# Substitutions in a nanobody against sirohydrochlorin cobaltochelatase

The target, sirohydrochlorin cobaltochelatase from Lactobacillaceae (possibly one domain of it): MKTFEDYRRLVAFIKGMVPAKAEHSGLLLMGHGTADSAFTAYACLDHMLMGTGNYVGAVESYPDIDFEIQRLTNDGIQHVVMQPLMMVAGNHAHHDMASDSPTSWSSQLQAHGITADAKFIGLGEYPEIQQMYIDHLKQVM

The starting nanobody, numbered sequentially rather than by an antibody scheme: QVQLVESGGGLVQVGGSLRLSCVVSGSISSNYLIGWYRQAPGKRREMVADIFPTGFTDYAGSVKGRFTISRDNAKKTSYLQMNNVKPEDTGVYYCRLISIDDYWGQGTQVTVSS

Modelled complex:
Amino acid sequence: MKTFEDYRRLVAFIKGMVPAKAEHSGLLLMGHGTADSAFTAYACLDHMLMGTGNYVGAVESYPDIDFEIQRLTNDGIQHVVMQPLMMVAGNHAHHDMASDSPTSWSSQLQAHGITADAKFIGLGEYPEIQQMYIDHLKQVM
Amino acid sequence: QVQLVESGGGLVQVGGSLRLSCVVSGSISSNYLIGWYRQAPGKRREMVADIFPTGFTDYAGSVKGRFTISRDNAKKTSYLQMNNVKPEDTGVYYCRLISIDDYWGQGTQVTVSS
Repeated sequence: MKTFEDYRRLVAFIKGMVPAKAEHSGLLLMGHGTADSAFTAYACLDHMLMGTGNYVGAVESYPDIDFEIQRLTNDGIQHVVMQPLMMVAGNHAHHDMASDSPTSWSSQLQAHGITADAKFIGLGEYPEIQQMYIDHLKQVM
Repeated sequence: QVQLVESGGGLVQVGGSLRLSCVVSGSISSNYLIGWYRQAPGKRREMVADIFPTGFTDYAGSVKGRFTISRDNAKKTSYLQMNNVKPEDTGVYYCRLISIDDYWGQGTQVTVSS
């Protein structure tokens, strides 16, 4: 994800993931902080999604769950569906998102009165994401 | 081992109703998402509805207001109530169980005729 057009495509995809959300509900996407430049992408996406009911946070990076909880609370969100912002859902994403650990996002959201459900589907399943990768492969060929 | 068996498919008239069932067998906690998906001939499989352990539901825009997903955890069963069906609802309907692992049923055919 390197160009402004790439970000615009990803924003459009995210908005289309759950286009008709229930009242007071949001989609909270989880990034992982192992990519060195990933935090700037997560913050950019989160900002571009303002007012849409879609949120992007990052484990061990920025924006963190405390920041996103404040935004969710300020927007009157009472329930979130959490989903990994990754090509495939891994066991680490499951643990960080939905485990009984007090540091999991589910536990932290619940501690602030926001109910949470997790959807463990990687982005590689979505045709729009598959097409973005195909388009980039064509660019380097 | 977890298995999913759909039933209730068949032929239905435009504007009619049909109820699909998905029975989950095997050893698994109730902490799982059940999704219903459908695939029309020559098209990609698409999400129809999700029901989460909390009872929270999401729907595709094309079915919202016409279809209702529910679950009975005691019976390990999810239901998809299809009302006011349209020709574009024709396809194979699959239930999907998503937890740490990802399971699919075999599918049940729904055919909407005029």

Every structure and binding outcome here was predicted, and none was measured.

1. We began with N31H, F56Y and I100R. The nanobody's Asn31 had no steady partner, Phe56 lay against the target's Ala22, Ser25, His79 and Val81, and Ile100 against its His94. Computed binding went down sharply. The variant could not be placed confidently, leaving no contacts to explain why, and the starting design remained the template.

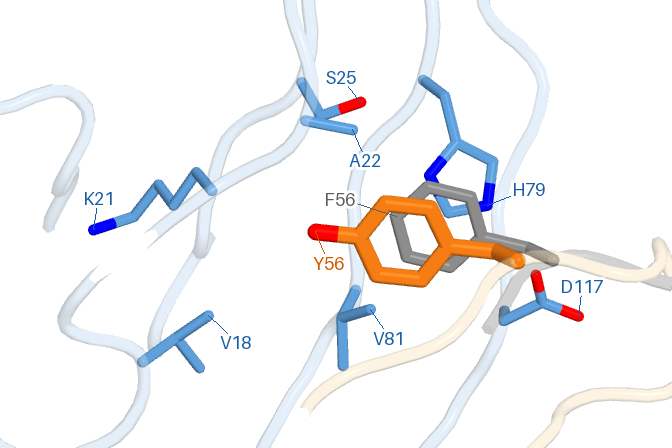
F56Y near target Ala22, Ser25, His79 and Val81, with the old side chain gray, the new one orange and target residues blue. Only one of the repeated predictions is pictured each time, with dashes for its possible hydrogen bonds; the text counts only contacts that most of the models share.

2. This step combined Y32F, F56Y and I98N. Tyr32 had no steady contact, Phe56 occupied the patch just described, and Ile98, in CDR3, touched the target's Phe120 and Ile121. Predicted binding was improved, and all three entered the template. Phe32 stayed uninvolved, Tyr56 kept the same neighbors, and Asn98 preserved the packing while hydrogen-bonding to Phe120's backbone. That bond may have helped, though no substitution was tested alone.

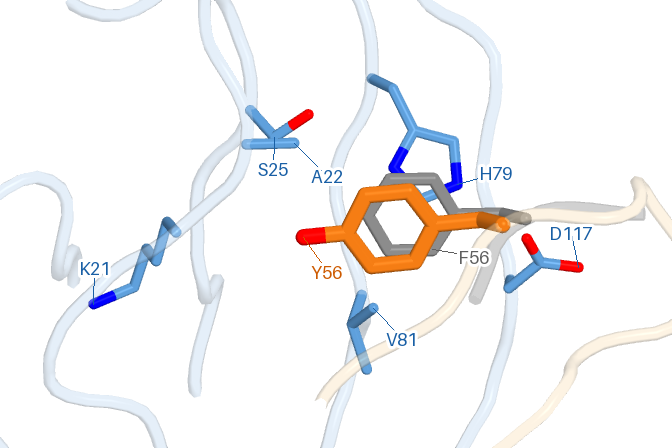
F56Y among target Lys21, Ala22, Ser25, His79, Val81 and Asp117.

3. Next came F52N, T54N, D58F and R96V. In CDR2, Phe52 rested on target Val81 and Asp117, Thr54 hydrogen-bonded to Asp117, and Asp58 touched Val18. Arg96 lay on target Ile121 and formed a salt bridge with Glu125. By the model, the variant was far less likely to bind. No reliable complex emerged; losing an aromatic ring and a charge pair together was plausibly too costly.

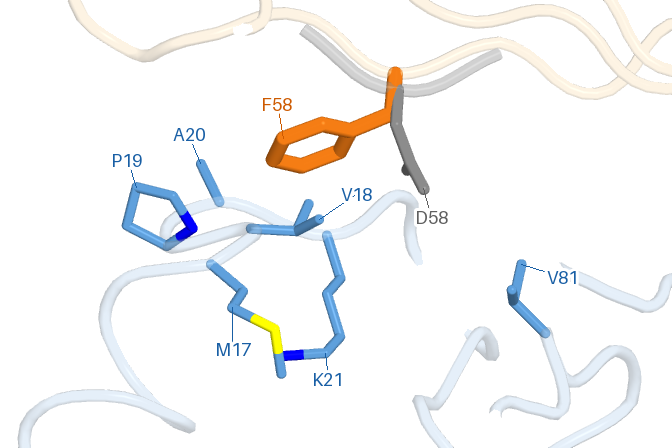
D58F, overlaid on the template's pose, near target Met17, Val18 and Val81.

4. We then tried S29G, L33T, N98I and D101E. Ser29 and Asp101 had no steady partners, Leu33 leaned on target Lys119, and Asn98 held Phe120's backbone. Predicted affinity was much lower, with no dependable placement. Isoleucine's side chain cannot hydrogen-bond, and threonine offers less hydrocarbon to lysine's long stem, so either could have contributed.

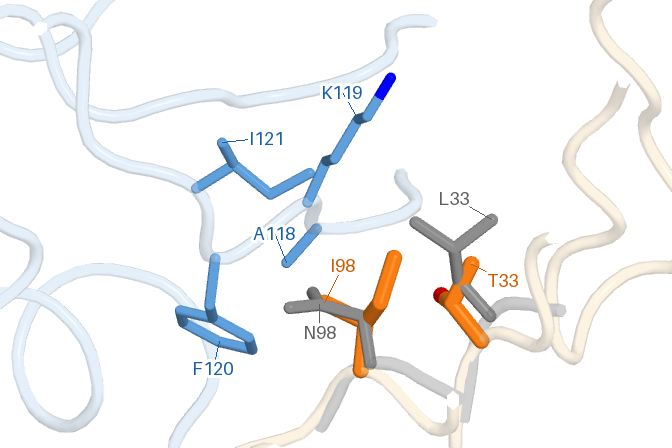
N98I and L33T beside target Ala118, Lys119, Phe120 and Ile121.

5. The substitutions here were F52R, T54K, Y56Q and I100E. Phe52 and Tyr56 shared the target's Val81, Thr54 bonded to its Asp117, and Ile100 touched its His94. Computed binding fell steeply, and the binding geometry was unresolved. Positive charges near Asp117 might seem attractive, but they probably could not make up for removing both rings.

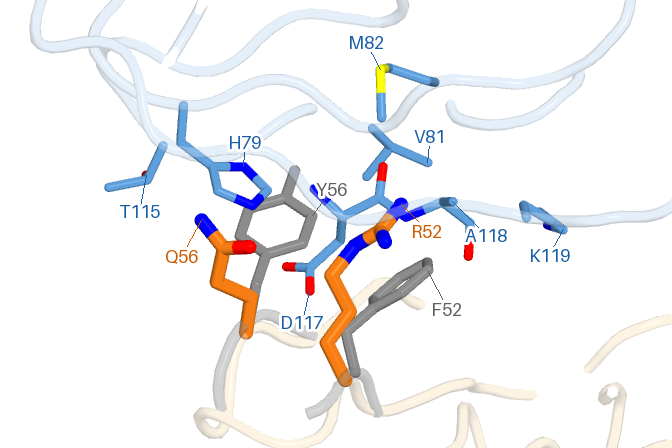
F52R and Y56Q, overlaid on the template's pose, near target His79, Val81, Asp117 and Lys119.

6. F52S, D58I and N98T followed. Phe52 covered target Val81 and Asp117, Asp58 met Val18, and Asn98 engaged Phe120 and Ile121. Predicted binding was greatly reduced. With no trustworthy structure, we could only infer that serine left the ring's space empty, or that threonine was too short to reach the target backbone.

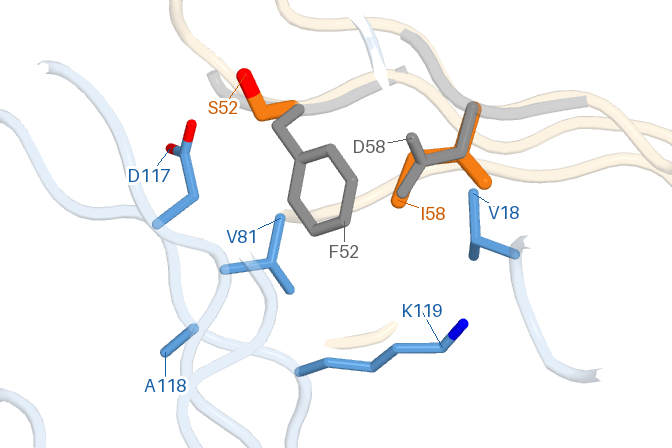
D58I and F52S, overlaid on the template's pose, near target Val18, Val81, Asp117 and Lys119.

7. This step brought together N31H, P53A, D58I and S99T. Asn31 lacked a steady partner, Pro53 grazed target Asp117, Asp58 sat on Val18, and Ser99 brushed Phe120. Predicted affinity was higher, and this became the template. Ile58 now met Val18, a likely better match for a nonpolar side chain than aspartate. His31 skimmed target Ala98, Asp100 and Phe120, while Ala53 and Thr99 remained marginal. Phe52 extended onto Ala118 and Lys119, and Thr54 added a backbone hydrogen bond with Asp117, although framework Lys64 lost its bond to target Ala20. Credit could not be apportioned.

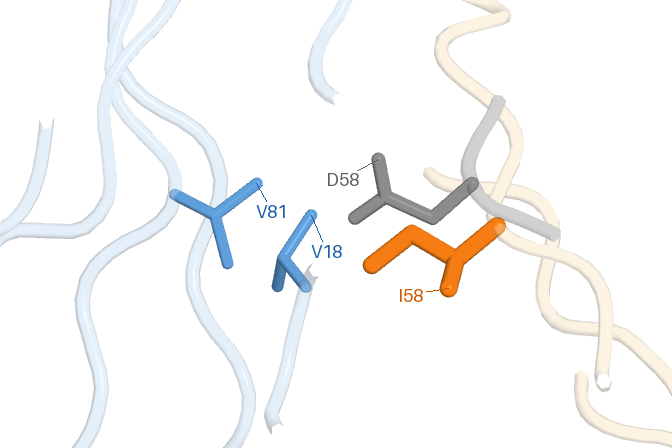
D58I next to target Val18 and Val81.

8. We next made S29G, L33V and I100R. Ser29 had no steady contact, Leu33 touched target Lys119, and Ile100 lay against Asn91 and His94. Computed binding went up, and all three were carried forward. Gly29 stayed uninvolved, Val33 kept Lys119, and Arg100 retained only His94. The unchanged His31 settled onto target Ala98 and Phe120 and hydrogen-bonded to Ser106, perhaps because CDR1 had adjusted around it. Every substitution from step 1 was now in the template, showing how much context mattered.

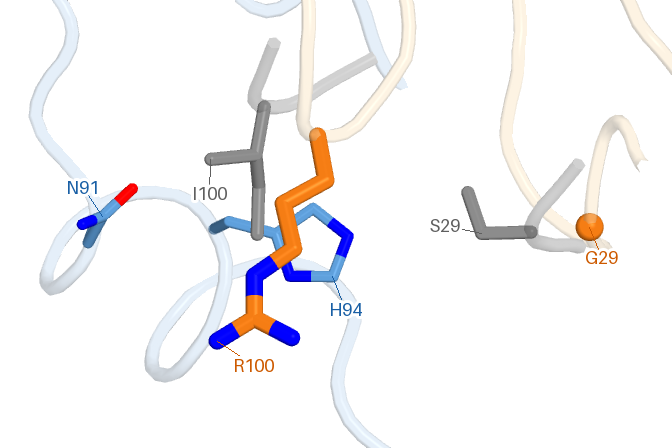
I100R and S29G, with target Asn91 and His94.

9. Then came F32Y, N98I, T99N and R100G. Phe32 and Thr99 only grazed target Ala118 and Phe120, respectively; Asn98 bonded to Phe120's backbone, and Arg100 rested on His94. The model made binding much less likely. Ile98 lay against Lys119, Phe120 and Ile121 without the hydrogen bond, Gly100 scarcely reached His94, and Tyr32 and Asn99 had no steady partners. His31 also lost its hold, suggesting that CDR1 and CDR3 supported each other.

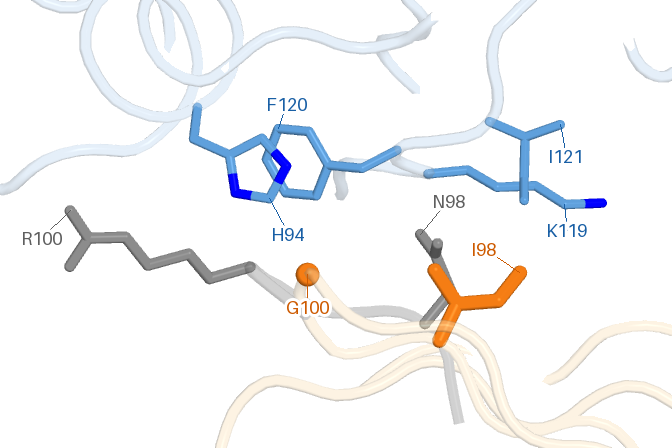
N98I and R100G near target His94, Lys119, Phe120 and Ile121.

10. Here we tested H31Y, I58F and R100L. His31 touched target Ala98 and Phe120 and bonded to Ser106, Ile58 met Val18, and Arg100 met His94. Predicted affinity dropped a long way, and no convincing complex formed. The larger rings may have crowded their sites; Phe58 had also been part of the decline in step 3.

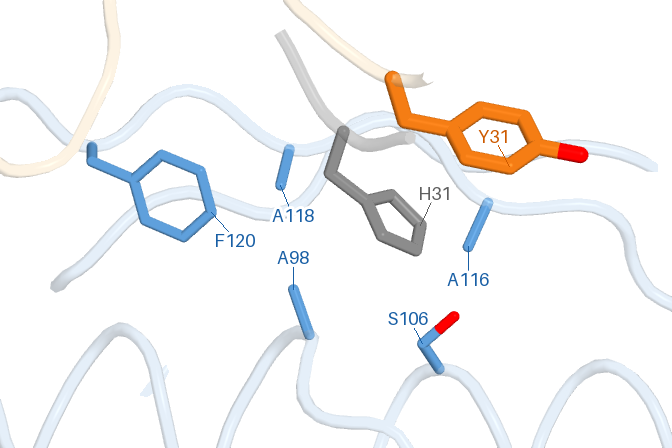
H31Y, overlaid on the template's pose, near target Ala98, Ser106 and Phe120.

11. This step paired D50S and F52Q with Y56S and N98I. Asp50 formed a salt bridge with target Lys119, and Phe52 spanned Val81 and Asp117 through Lys119. Tyr56, besides its packing, now bonded to Ala22's backbone, as Asn98 did to Phe120's. Computed binding was far weaker. The nanobody adopted a different pose: Ser50 met target Glu128, Gln52 touched Ala12 and bonded to Arg9's backbone, Ser56 brushed Arg9, and Ile98 met Phe13, Tyr126 and Glu128. Apparently too little remained to hold the original arrangement.

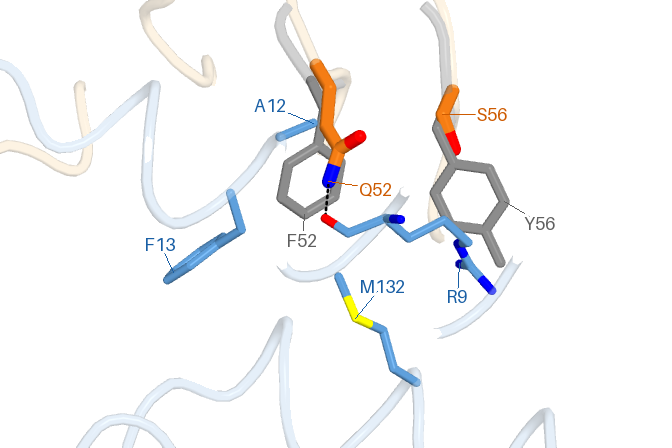
F52Q and Y56S, with the template overlaid on the variant's pose, near target Arg9, Ala12, Phe13 and Met132.

12. We went on to H31K, D50E and Y56A. His31 bonded to target Ser106, Asp50 paired with Lys119, and Tyr56 covered Ala22, Ser25, His79 and Val81. Predicted binding was severely reduced, with the placement uncertain. Glutamate kept the charge but lengthened its reach, while lysine and alanine each gave up a ring; any of these might have hurt.

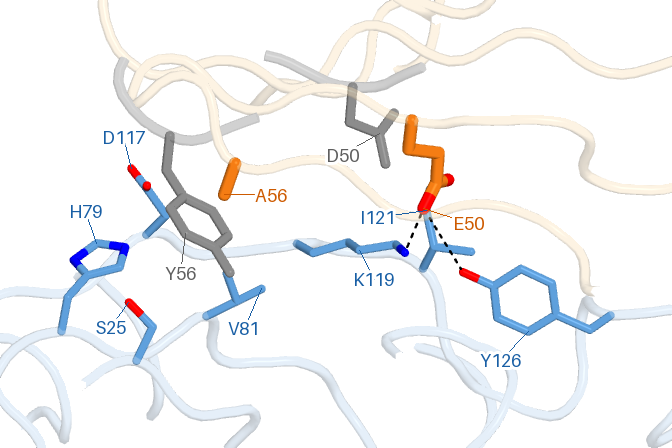
Y56A and D50E near target Ser25, His79, Val81 and Lys119.

13. T54V, Y56M and I58R all lay in CDR2. Thr54 hydrogen-bonded to target Asp117, Tyr56 to Ala22's backbone, and Ile58 touched Val18. This variant was much less likely to bind, by the model, and had no well-defined position. Valine mimics threonine's shape without its hydroxyl, methionine lacks tyrosine's ring and hydroxyl, and arginine put charge beside a nonpolar partner, all plausible costs.

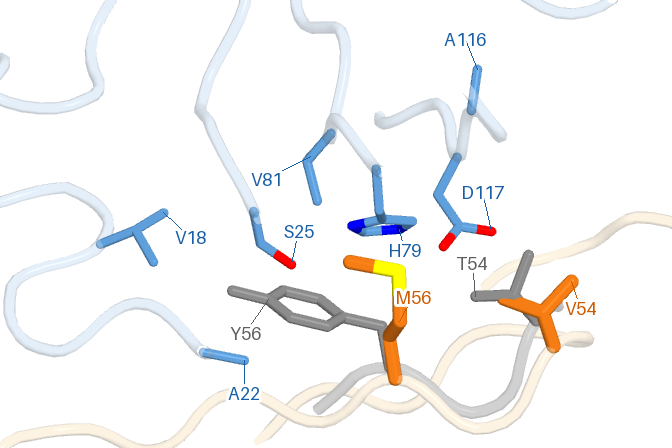
Y56M and T54V, overlaid on the template's pose, near target Ala22, His79, Val81 and Asp117.

14. We also tried F52L, Y56F and N98E. Phe52 covered target Val81 and Asp117 through Lys119, while Tyr56 and Asn98 bonded to the backbone at Ala22 and Phe120. Computed binding went down heavily, leaving no credible structure. Phe56 had been tolerated at the start, so suspicion fell more on leucine's smaller surface or on glutamate, whose charged side chain cannot donate a hydrogen bond.

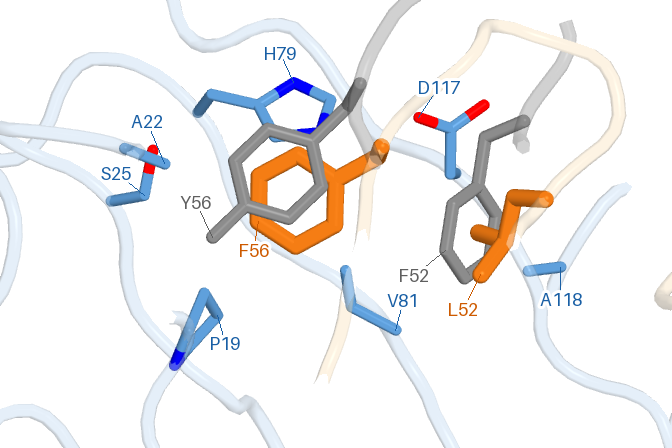
Y56F and F52L near target Ala22, Ser25, His79, Val81 and Asp117.

15. N98L, T99S and R100I all lay in CDR3. Asn98 bonded to target Phe120's backbone, Thr99 grazed that residue, and Arg100 touched His94. Predicted affinity was far lower. Leu98 lay against Lys119, Phe120 and Ile121, and Ser99 and Ile100 kept their partners, but the hydrogen bond was gone and His31 no longer packed against Phe120. As in step 9, nonpolar contact seemed a poor replacement for that bond.

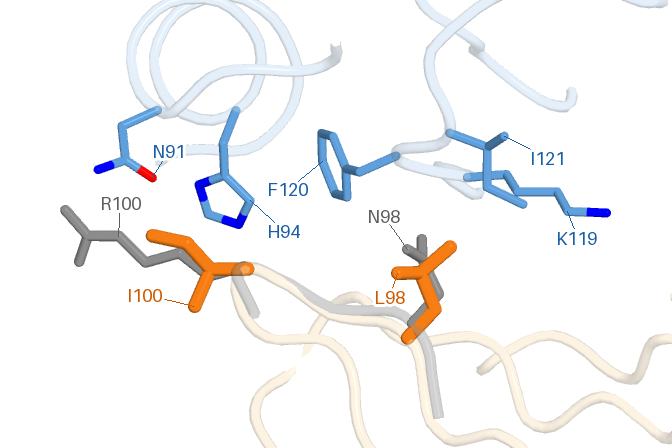
N98L and R100I near target Asn91, His94, Lys119, Phe120 and Ile121.

The best design was the template from step 8, with a confidently modelled interface and predicted binding far above the start. It carried S29G, N31H, Y32F, L33V, P53A, F56Y, D58I, I98N, S99T and I100R.

Its sequence: QVQLVESGGGLVQVGGSLRLSCVVSGSIGSHFVIGWYRQAPGKRREMVADIFATGYTIYAGSVKGRFTISRDNAKKTSYLQMNNVKPEDTGVYYCRLNTRDDYWGQGTQVTVSS

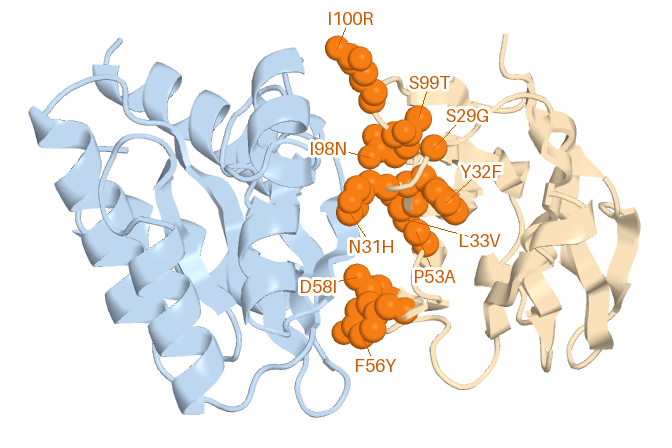
The final complex, with the target pale blue, the nanobody pale orange and side chains differing from the start as orange spheres.

The predictions favored a binder that gripped the target from Asp117 to Ile121 and covered the neighboring Val81 patch. That meant aromatic rings at Phe52 and Tyr56, a hydroxyl at Thr54 for target Asp117, and an amide at Asn98 for Phe120's backbone. Asp50 and Arg96 supplied opposite charges to target Lys119 and Glu125. Around this core, nonpolar Val33 and Ile58 met target Lys119 and Val18, His31 reached Ser106, Arg100 met His94, and framework Arg44 engaged Pro127 and Gln130.

The model disfavored variants that replaced Phe52 or Thr54, removed the ring at 56, gave up Asn98, or put phenylalanine or arginine at 58. Because substitutions always came in groups, these preferences remained inferences about individual positions.